Biochemist: This site mixes exposed hydrophobic side chains with charged ones, mostly on helices. How does a binder cover the greasy parts without stranding a charge?

Structural biologist: That is the problem set by this FadR/GntR family transcriptional regulator from Clostridium sp. All structures and outcomes here are computed, not measured.

Biochemist: The target is: MEKQEKAYKGVIEYFKNRIMAGELRPGEKLPPEREIAQMLEVSRNSVREALRIMDMTGVISSQQGSGNYITCEFQKSIAETMGMMFAMSQINYQQISQIRYALEQQAFALAVEQASESQMEALEELVKRLDRSMDEQENARIDKQIHFTLALASGNVLLLNILEACSGVIDT

The starting minibinder, our first baseline, is: DEDEEEEEMEEEVQSFISDFYEKIDKFLEKLDEDDDDDDDEEDEERRRRKRRVFSAVARHLARYLYRLFMMAWPEKKQ

The predicted pose of the binder on its target:
Amino acid sequence: MEKQEKAYKGVIEYFKNRIMAGELRPGEKLPPEREIAQMLEVSRNSVREALRIMDMTGVISSQQGSGNYITCEFQKSIAETMGMMFAMSQINYQQISQIRYALEQQAFALAVEQASESQMEALEELVKRLDRSMDEQENARIDKQIHFTLALASGNVLLLNILEACSGVIDT
Amino acid sequence: DEDEEEEEMEEEVQSFISDFYEKIDKFLEKLDEDDDDDDDEEDEERRRRKRRVFSAVARHLARYLYRLFMMAWPEKKQ
């Protein structure tokens, strides 16, 4: 029991270190479970547990029949937790909106300072499309893209992931 | 009673939106002041474009936040 818990943590640490070293990037496929187990000299059960945890936290995506891929889509894990808090009445729409207000404000301020030329061009085009459009569904999509582009231009990945998670909870 | 509650809600939301505009406007004004040291006409046009783009973004963001707060307000939630 204790040995198995250490083994699966070692697997997670191994992949974390390779991601931090730039040796594994989003989109890359991990080796099969058996190969990982052989390489790290751990049981296949320990590898399976490690991969399940990495999938739950957003480090990888397990695609049935296709394998495990590095994704680093942490906003999904945050959104699932916020969704559970919402369903259990631990938080409400007003509280989510208050957080979003503060983060959107900061994202705007940072983006004004840091947006690249291509991000500025994207924002300009999105605003022009929004000004021309009378379709409420298209406008909602354009608004979403504006918020995403602002958050990305802020250069703050945590801010981006939290804002994306807030959108996911409201959309649900 | 319900009209009074709805008015109070709208005033509170409008206060948040007014605060947002005030902070953004001050930030954008500061950008114009900081760029006076630049003699290059291309740099001036770039700053002018930047202000235009982000002013438009701020207007749309404010409209979005207004809708978000109005939708999220507990008295209106279904």
């Amino acid at each position: 029991m204790e040995k198995q818990e250490k083994a699966y943590k070692g697997v997670i640490e191994y992949f974390k270190n390779r991601i931090m070293a730039g040796e594994l990037r989003p989109g890359e496929k991990l080796p099969p479970e058996r190969e990982i187990a052989q390489m790290l000299e751990v049981s296949r059960n320990s590898v399976r547990e490690a991969l399940r945890i990495m999938d739950m936290t957003g480090v990888i995506s397990s695609q049935q029949g296709s394998g495990n891929y590095i994704t680093c889509e942490f906003q999904k894990s945050i959104a699932e937790t916020m969704g559970m808090m919402f369903a259990m009445s631990q938080i409400n729409y007003q509280q989510i909106s208050q957080i979003r207000y503060a983060l959107e404000q900061q994202a705007f301020a940072l983006a004004v300072e840091q947006a690249s030329e291509s991000q500025m061009e994207a924002l300009e085009e999105l605003v022009k499309r929004l000004d021309r459009s009378m379709d409420e569904q298209e406008n909602a999509r354009i608004d979403k893209q504006i918020h995403f582009t602002l958050a990305l231009a802020s250069g703050n990945v945590l801010l981006l992931n939290i804002l994306e998670a807030c959108s996911g909870v409201i959309d649900t | 009673d319900e009209d009074e509650e709805e008015e109070e809600m709208e005033e509170e939301v409008q206060s948040f939106i007014s605060d947002f505009y005030e902070k953004i406007d001050k930030f954008l004004e500061k950008l114009d002041e900081d760029d006076d040291d630049d003699d290059d006409e291309e740099d001036e046009e770039r700053r002018r474009r930047k202000r235009r783009v982000f002013s438009a973004v701020a207007r749309h963001l404010a409209r979005y936040l207004y809708r978000l707060f109005m939708m999220a307000w507990p008295e209106k939630k279904q």

Structural biologist: It contacts the target through two helices. Mutations are always in the binder, and residues numbered above 78 always belong to the target.

Biochemist: What does K50Y/H60R/Y64F, all in helix 2, do?

Structural biologist: It is predicted to be neutral, so the baseline stays. Position 50 trades a hydrogen bond to the V112 backbone for one to E117, and position 60 trades its D131 bond for a salt bridge with D143. F64 still packs against R100 and H147 but cannot hydrogen-bond. Gains and losses may cancel.

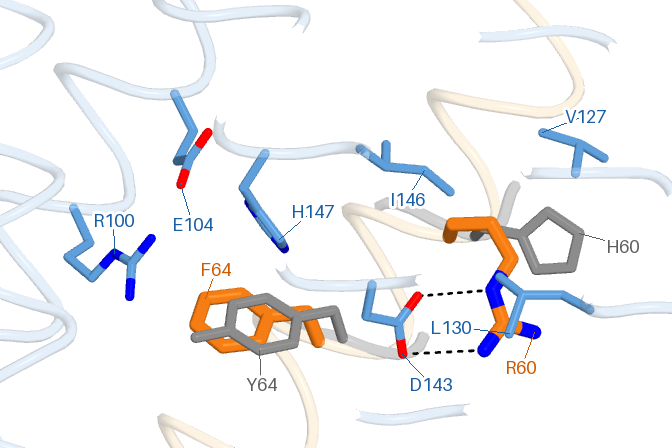
H60R and Y64F near target R100, D143 and H147, with old side chains gray, new ones orange and target residues blue. Each close-up shows one of several predicted models, with close polar atoms joined by dashes; the description keeps to bonds found in a majority of the models.

Biochemist: And F27M in helix 1, with R49N/L68H in helix 2?

Structural biologist: Computed binding hardly moves. M27 adds F108 to its A109 contact, N49 loses the salt bridges to E117 and E124, and H68 retains only I170. Those losses may be cheap, or offset by the methionine.

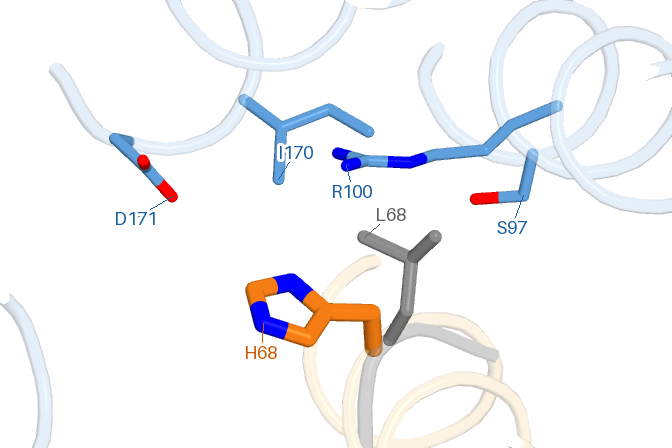
L68H beside target S97, R100 and I170.

Biochemist: What about I24A/K50Y/Y64F?

Structural biologist: By the score, it is level with the baseline. A24, in helix 1, still reaches F108 despite its size. Y50 again bonds to E117, and F64 loses the R100 hydrogen bond, which looks dispensable.

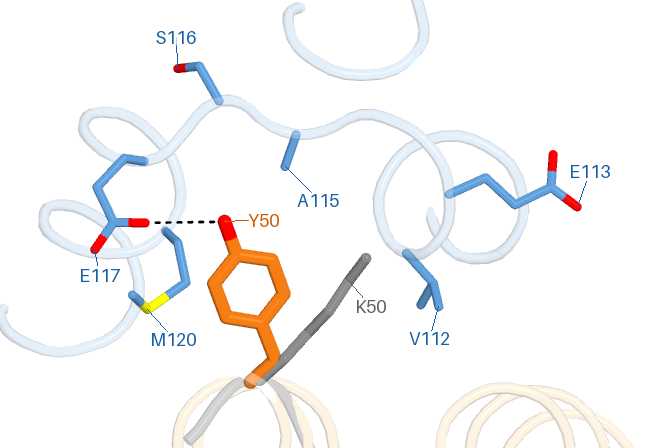
K50Y near target V112, E117 and M120.

Biochemist: How does L31M/A56S/L61A fare?

Structural biologist: It is expected neither to help nor to hurt. M31 and S56 only graze V112 and V127. In helix 2, A61 touches F108 instead of E104 and H147, while neighboring Y64 picks up E104, perhaps compensating.

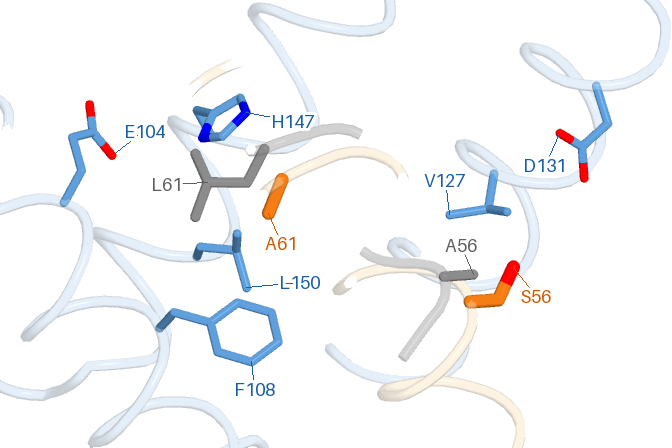
L61A and A56S with target E104, F108, V127 and H147.

Biochemist: And K23H/F54Y/Y64I?

Structural biologist: That is predicted to weaken binding. The candidate has no reliable placement, so contacts cannot explain it. In the baseline, K23 brushes Q105, Y64 lies against R100 and H147, and F54 sits among hydrophobic F108, A111, V112, L123 and L150, where a hydroxyl could be unwelcome.

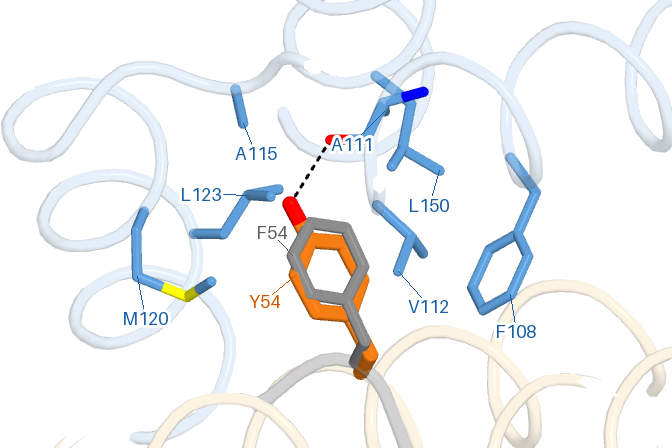
F54Y with target F108, A111, V112, L123 and L150.

Biochemist: What happens with L31Y/F54Y/A72Q?

Structural biologist: Computed binding goes down. Y31 keeps V112, and Q72 moves from Y93 to I170. Y54 touches M120 but loses A111, L123 and L150, while K50 loses its backbone bond. Both F54Y candidates suffer, suggesting that this pocket dislikes a hydroxyl, though neither isolates it.

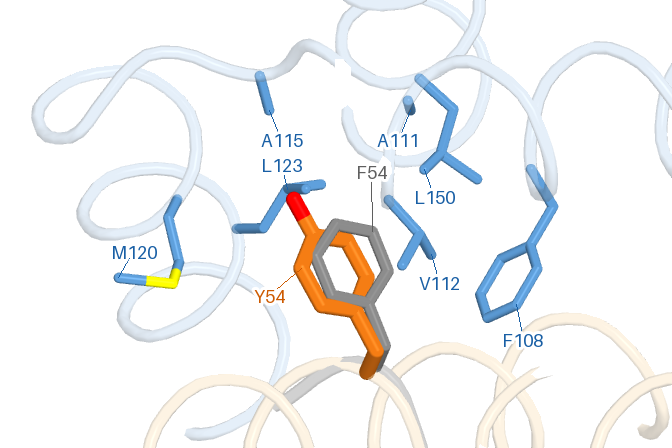
F54Y amid target F108, V112, M120 and L123.

Biochemist: What of D19E/K50R/F69Y?

Structural biologist: It is predicted to be beneficial and becomes the baseline. R50 hydrogen-bonds to the backbone of loop residue A115 as well as V112. E19 gives up the Y101 bond, and Y69 stays against Y101. Arginine's branched donor group suits backbone carbonyls, a plausible but unseparated contribution.

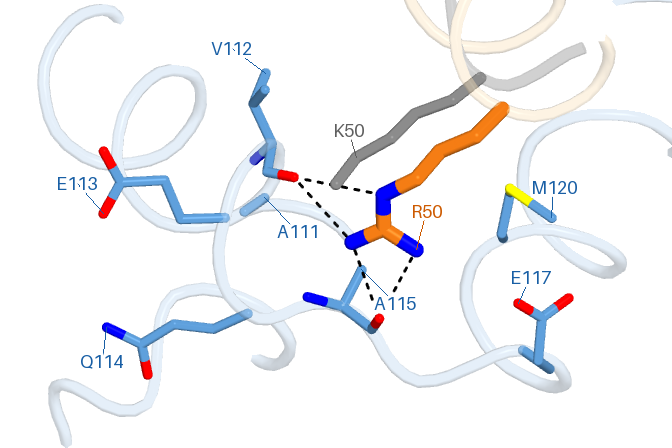
K50R near target V112, A115 and M120.

Biochemist: Then R50W/V53I/P74E, in helix 2?

Structural biologist: This candidate is inferior by the score. W50 keeps M120 but loses the backbone bonds, I53 retains valine's partners, and E74 leaves Q94. Losing arginine's bonds may matter, although tyrosine was tolerated there in place of lysine.

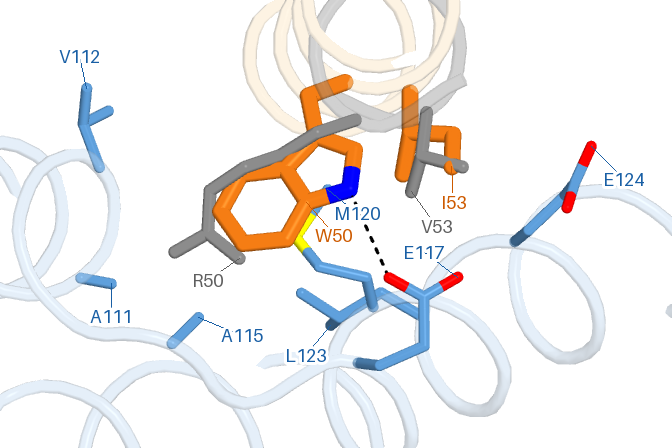
R50W and V53I with target V112, A115, M120 and L123.

Biochemist: And I24L/F27V/L65M?

Structural biologist: Computed binding goes up, giving a new baseline. L24 adds Q105 to its F108 contact, and V27 reaches F108 and V112 besides A109. M65 exchanges Q105 for R100, while F20 regains Y101. The reshaped nonpolar side chains probably seat helix 1 more snugly.

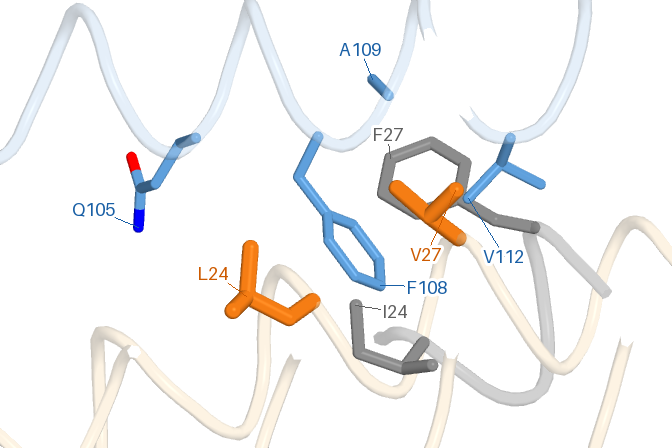
F27V and I24L against target Q105, F108, A109 and V112.

Biochemist: What does A56G/E75D/K76R do?

Structural biologist: The predicted effect is neutral, and the baseline holds. G56 nearly loses V127. At the end of helix 2, previously unengaged positions find partners: D75 bonds to the Y93 backbone and R76 touches Q94. Such peripheral contacts may be worth little.

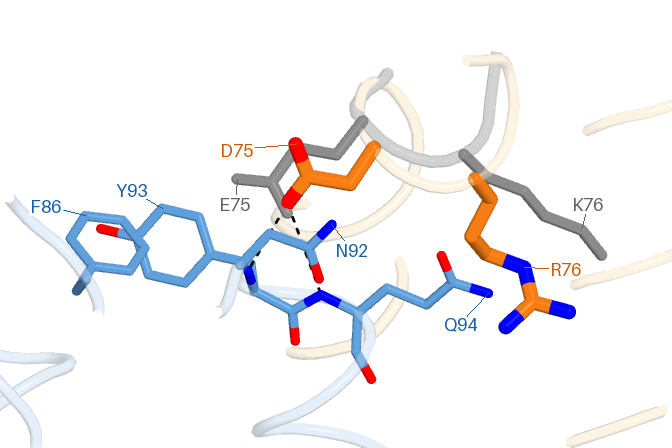
E75D and K76R near target N92, Y93 and Q94.

Biochemist: How about K23L/L28F/A72L?

Structural biologist: It is expected to hurt. L23 adds F108, F28 shifts from F108 to V112, and L72 keeps Y93. F20 loses its backbone bond to Y101 and L24 loses Q105, so the extra bulk may displace helix 1.

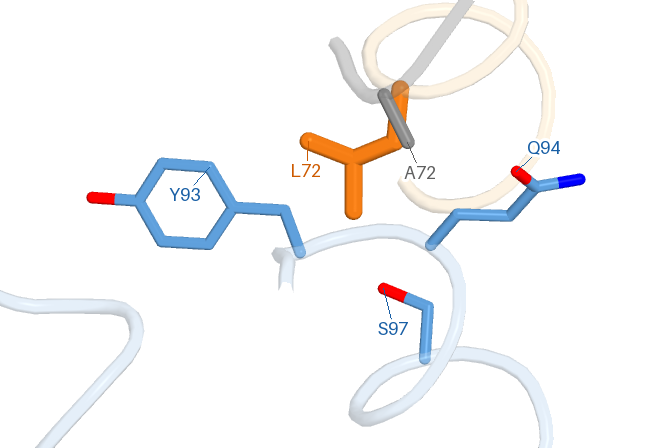
A72L beside target Y93, Q94 and S97.

Biochemist: And V57D/A58I/K76L?

Structural biologist: It is predicted to be strongly deleterious. V57 nestles against F108, L123 and L150, whereas D57 makes only glancing contact. I58 keeps F108, and L76 gains N92 and Q94. Putting a carboxylate among nonpolar groups costs hydration without supplying a partner, making it the likeliest cause.

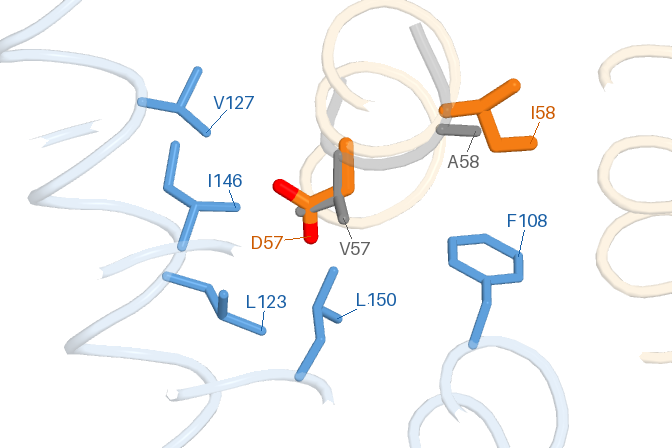
V57D and A58I with target F108, L123 and L150.

Biochemist: What about L24Y/L61Q/Y69H?

Structural biologist: Computed binding falls. Y24 gains a bond to the Q105 backbone, but F20 loses Y101 and E104. Q61 loses F108, and H69 loses S97. Since alanine was tolerated at 61, glutamine's polarity is a likelier problem than lost leucine packing, though the other mutations could be responsible.

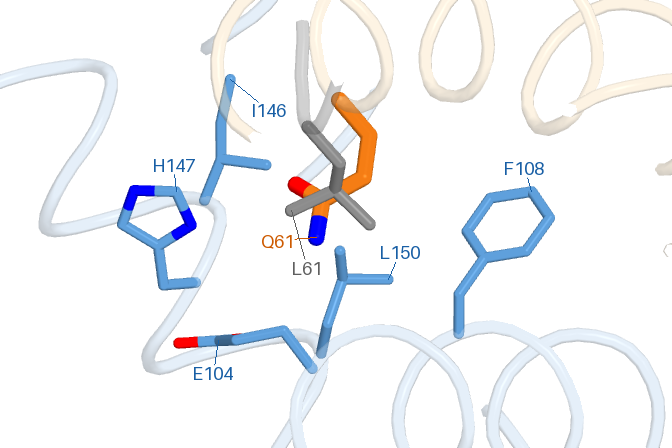
L61Q near target F108, H147 and L150.

Biochemist: And F16T/V27E/Y64G?

Structural biologist: It is predicted to strengthen binding and becomes the baseline. T16 keeps Y101. E27 still packs against F108 and A109 but approaches the like-charged E113, which binder K30 now pairs with. G64 abandons R100 and H147, while R50 adds a bond to the A111 backbone. Removing the ring might let the helices settle, but the contacts do not clearly explain the gain.

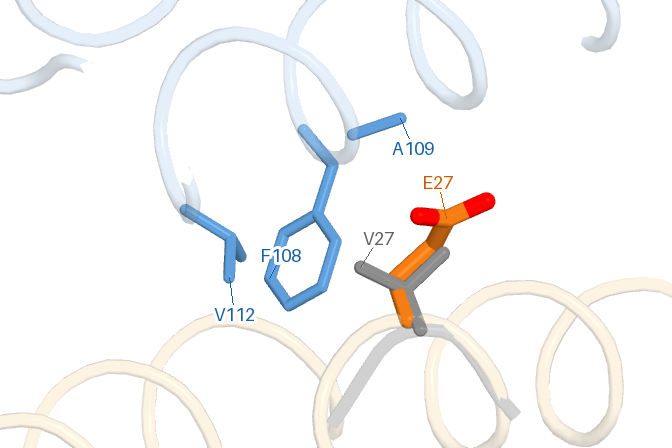
V27E beside target F108, A109 and V112.

Biochemist: What does K23L/L24N/V53I do?

Structural biologist: Predicted binding is essentially unchanged. L23 keeps Q105, N24 retains only F108, and I53 keeps M120, L123 and E124. K23L and V53I therefore seem unlikely to explain the earlier setbacks on their own.

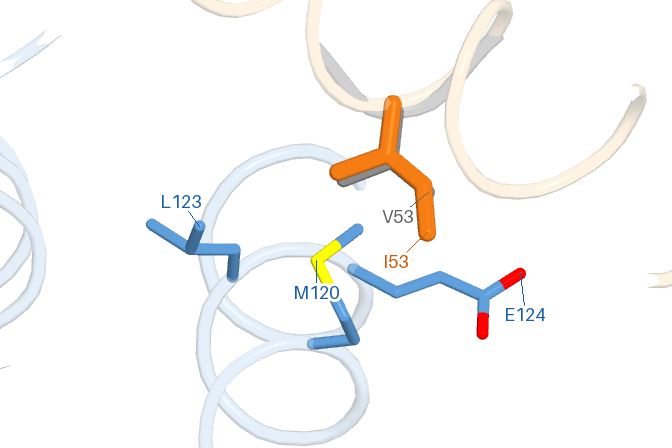
V53I against target M120, L123 and E124.

Biochemist: Which design comes out best?

Structural biologist: The one accumulating D19E/K50R/F69Y, I24L/F27V/L65M and F16T/V27E/Y64G. It is far superior to the start by the score, with a confidently predicted interface.

Its sequence is: DEDEEEEEMEEEVQSTISEFYEKLDKELEKLDEDDDDDDDEEDEERRRRRRRVFSAVARHLARGMYRLYMMAWPEKKQ

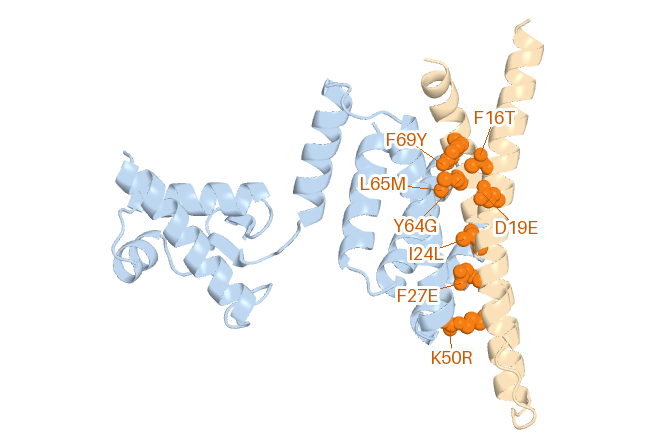
The final complex, with the target pale blue, the binder pale orange and side chains differing from the start as orange spheres.

Biochemist: So what does this target want?

Structural biologist: The predictions favor a nonpolar core, with binder F54, V57 and L61 covering the patch around target F108, L123 and L150. They favor arginine at 50, donating hydrogen bonds to the backbone of A111, V112 and A115. Around Y101, the best design uses aromatic F20 and Y69 with flexible M65, while L24 and L28 meet F108. Position 27 accepts varied chemistry, and 64 needs no ring.

Because mutations come in groups, individual preferences remain inferences. The predictions argue most strongly against charge at 57, then against a hydroxyl at 54, and more tentatively against tryptophan at 50, glutamine at 61 and crowding helix 1.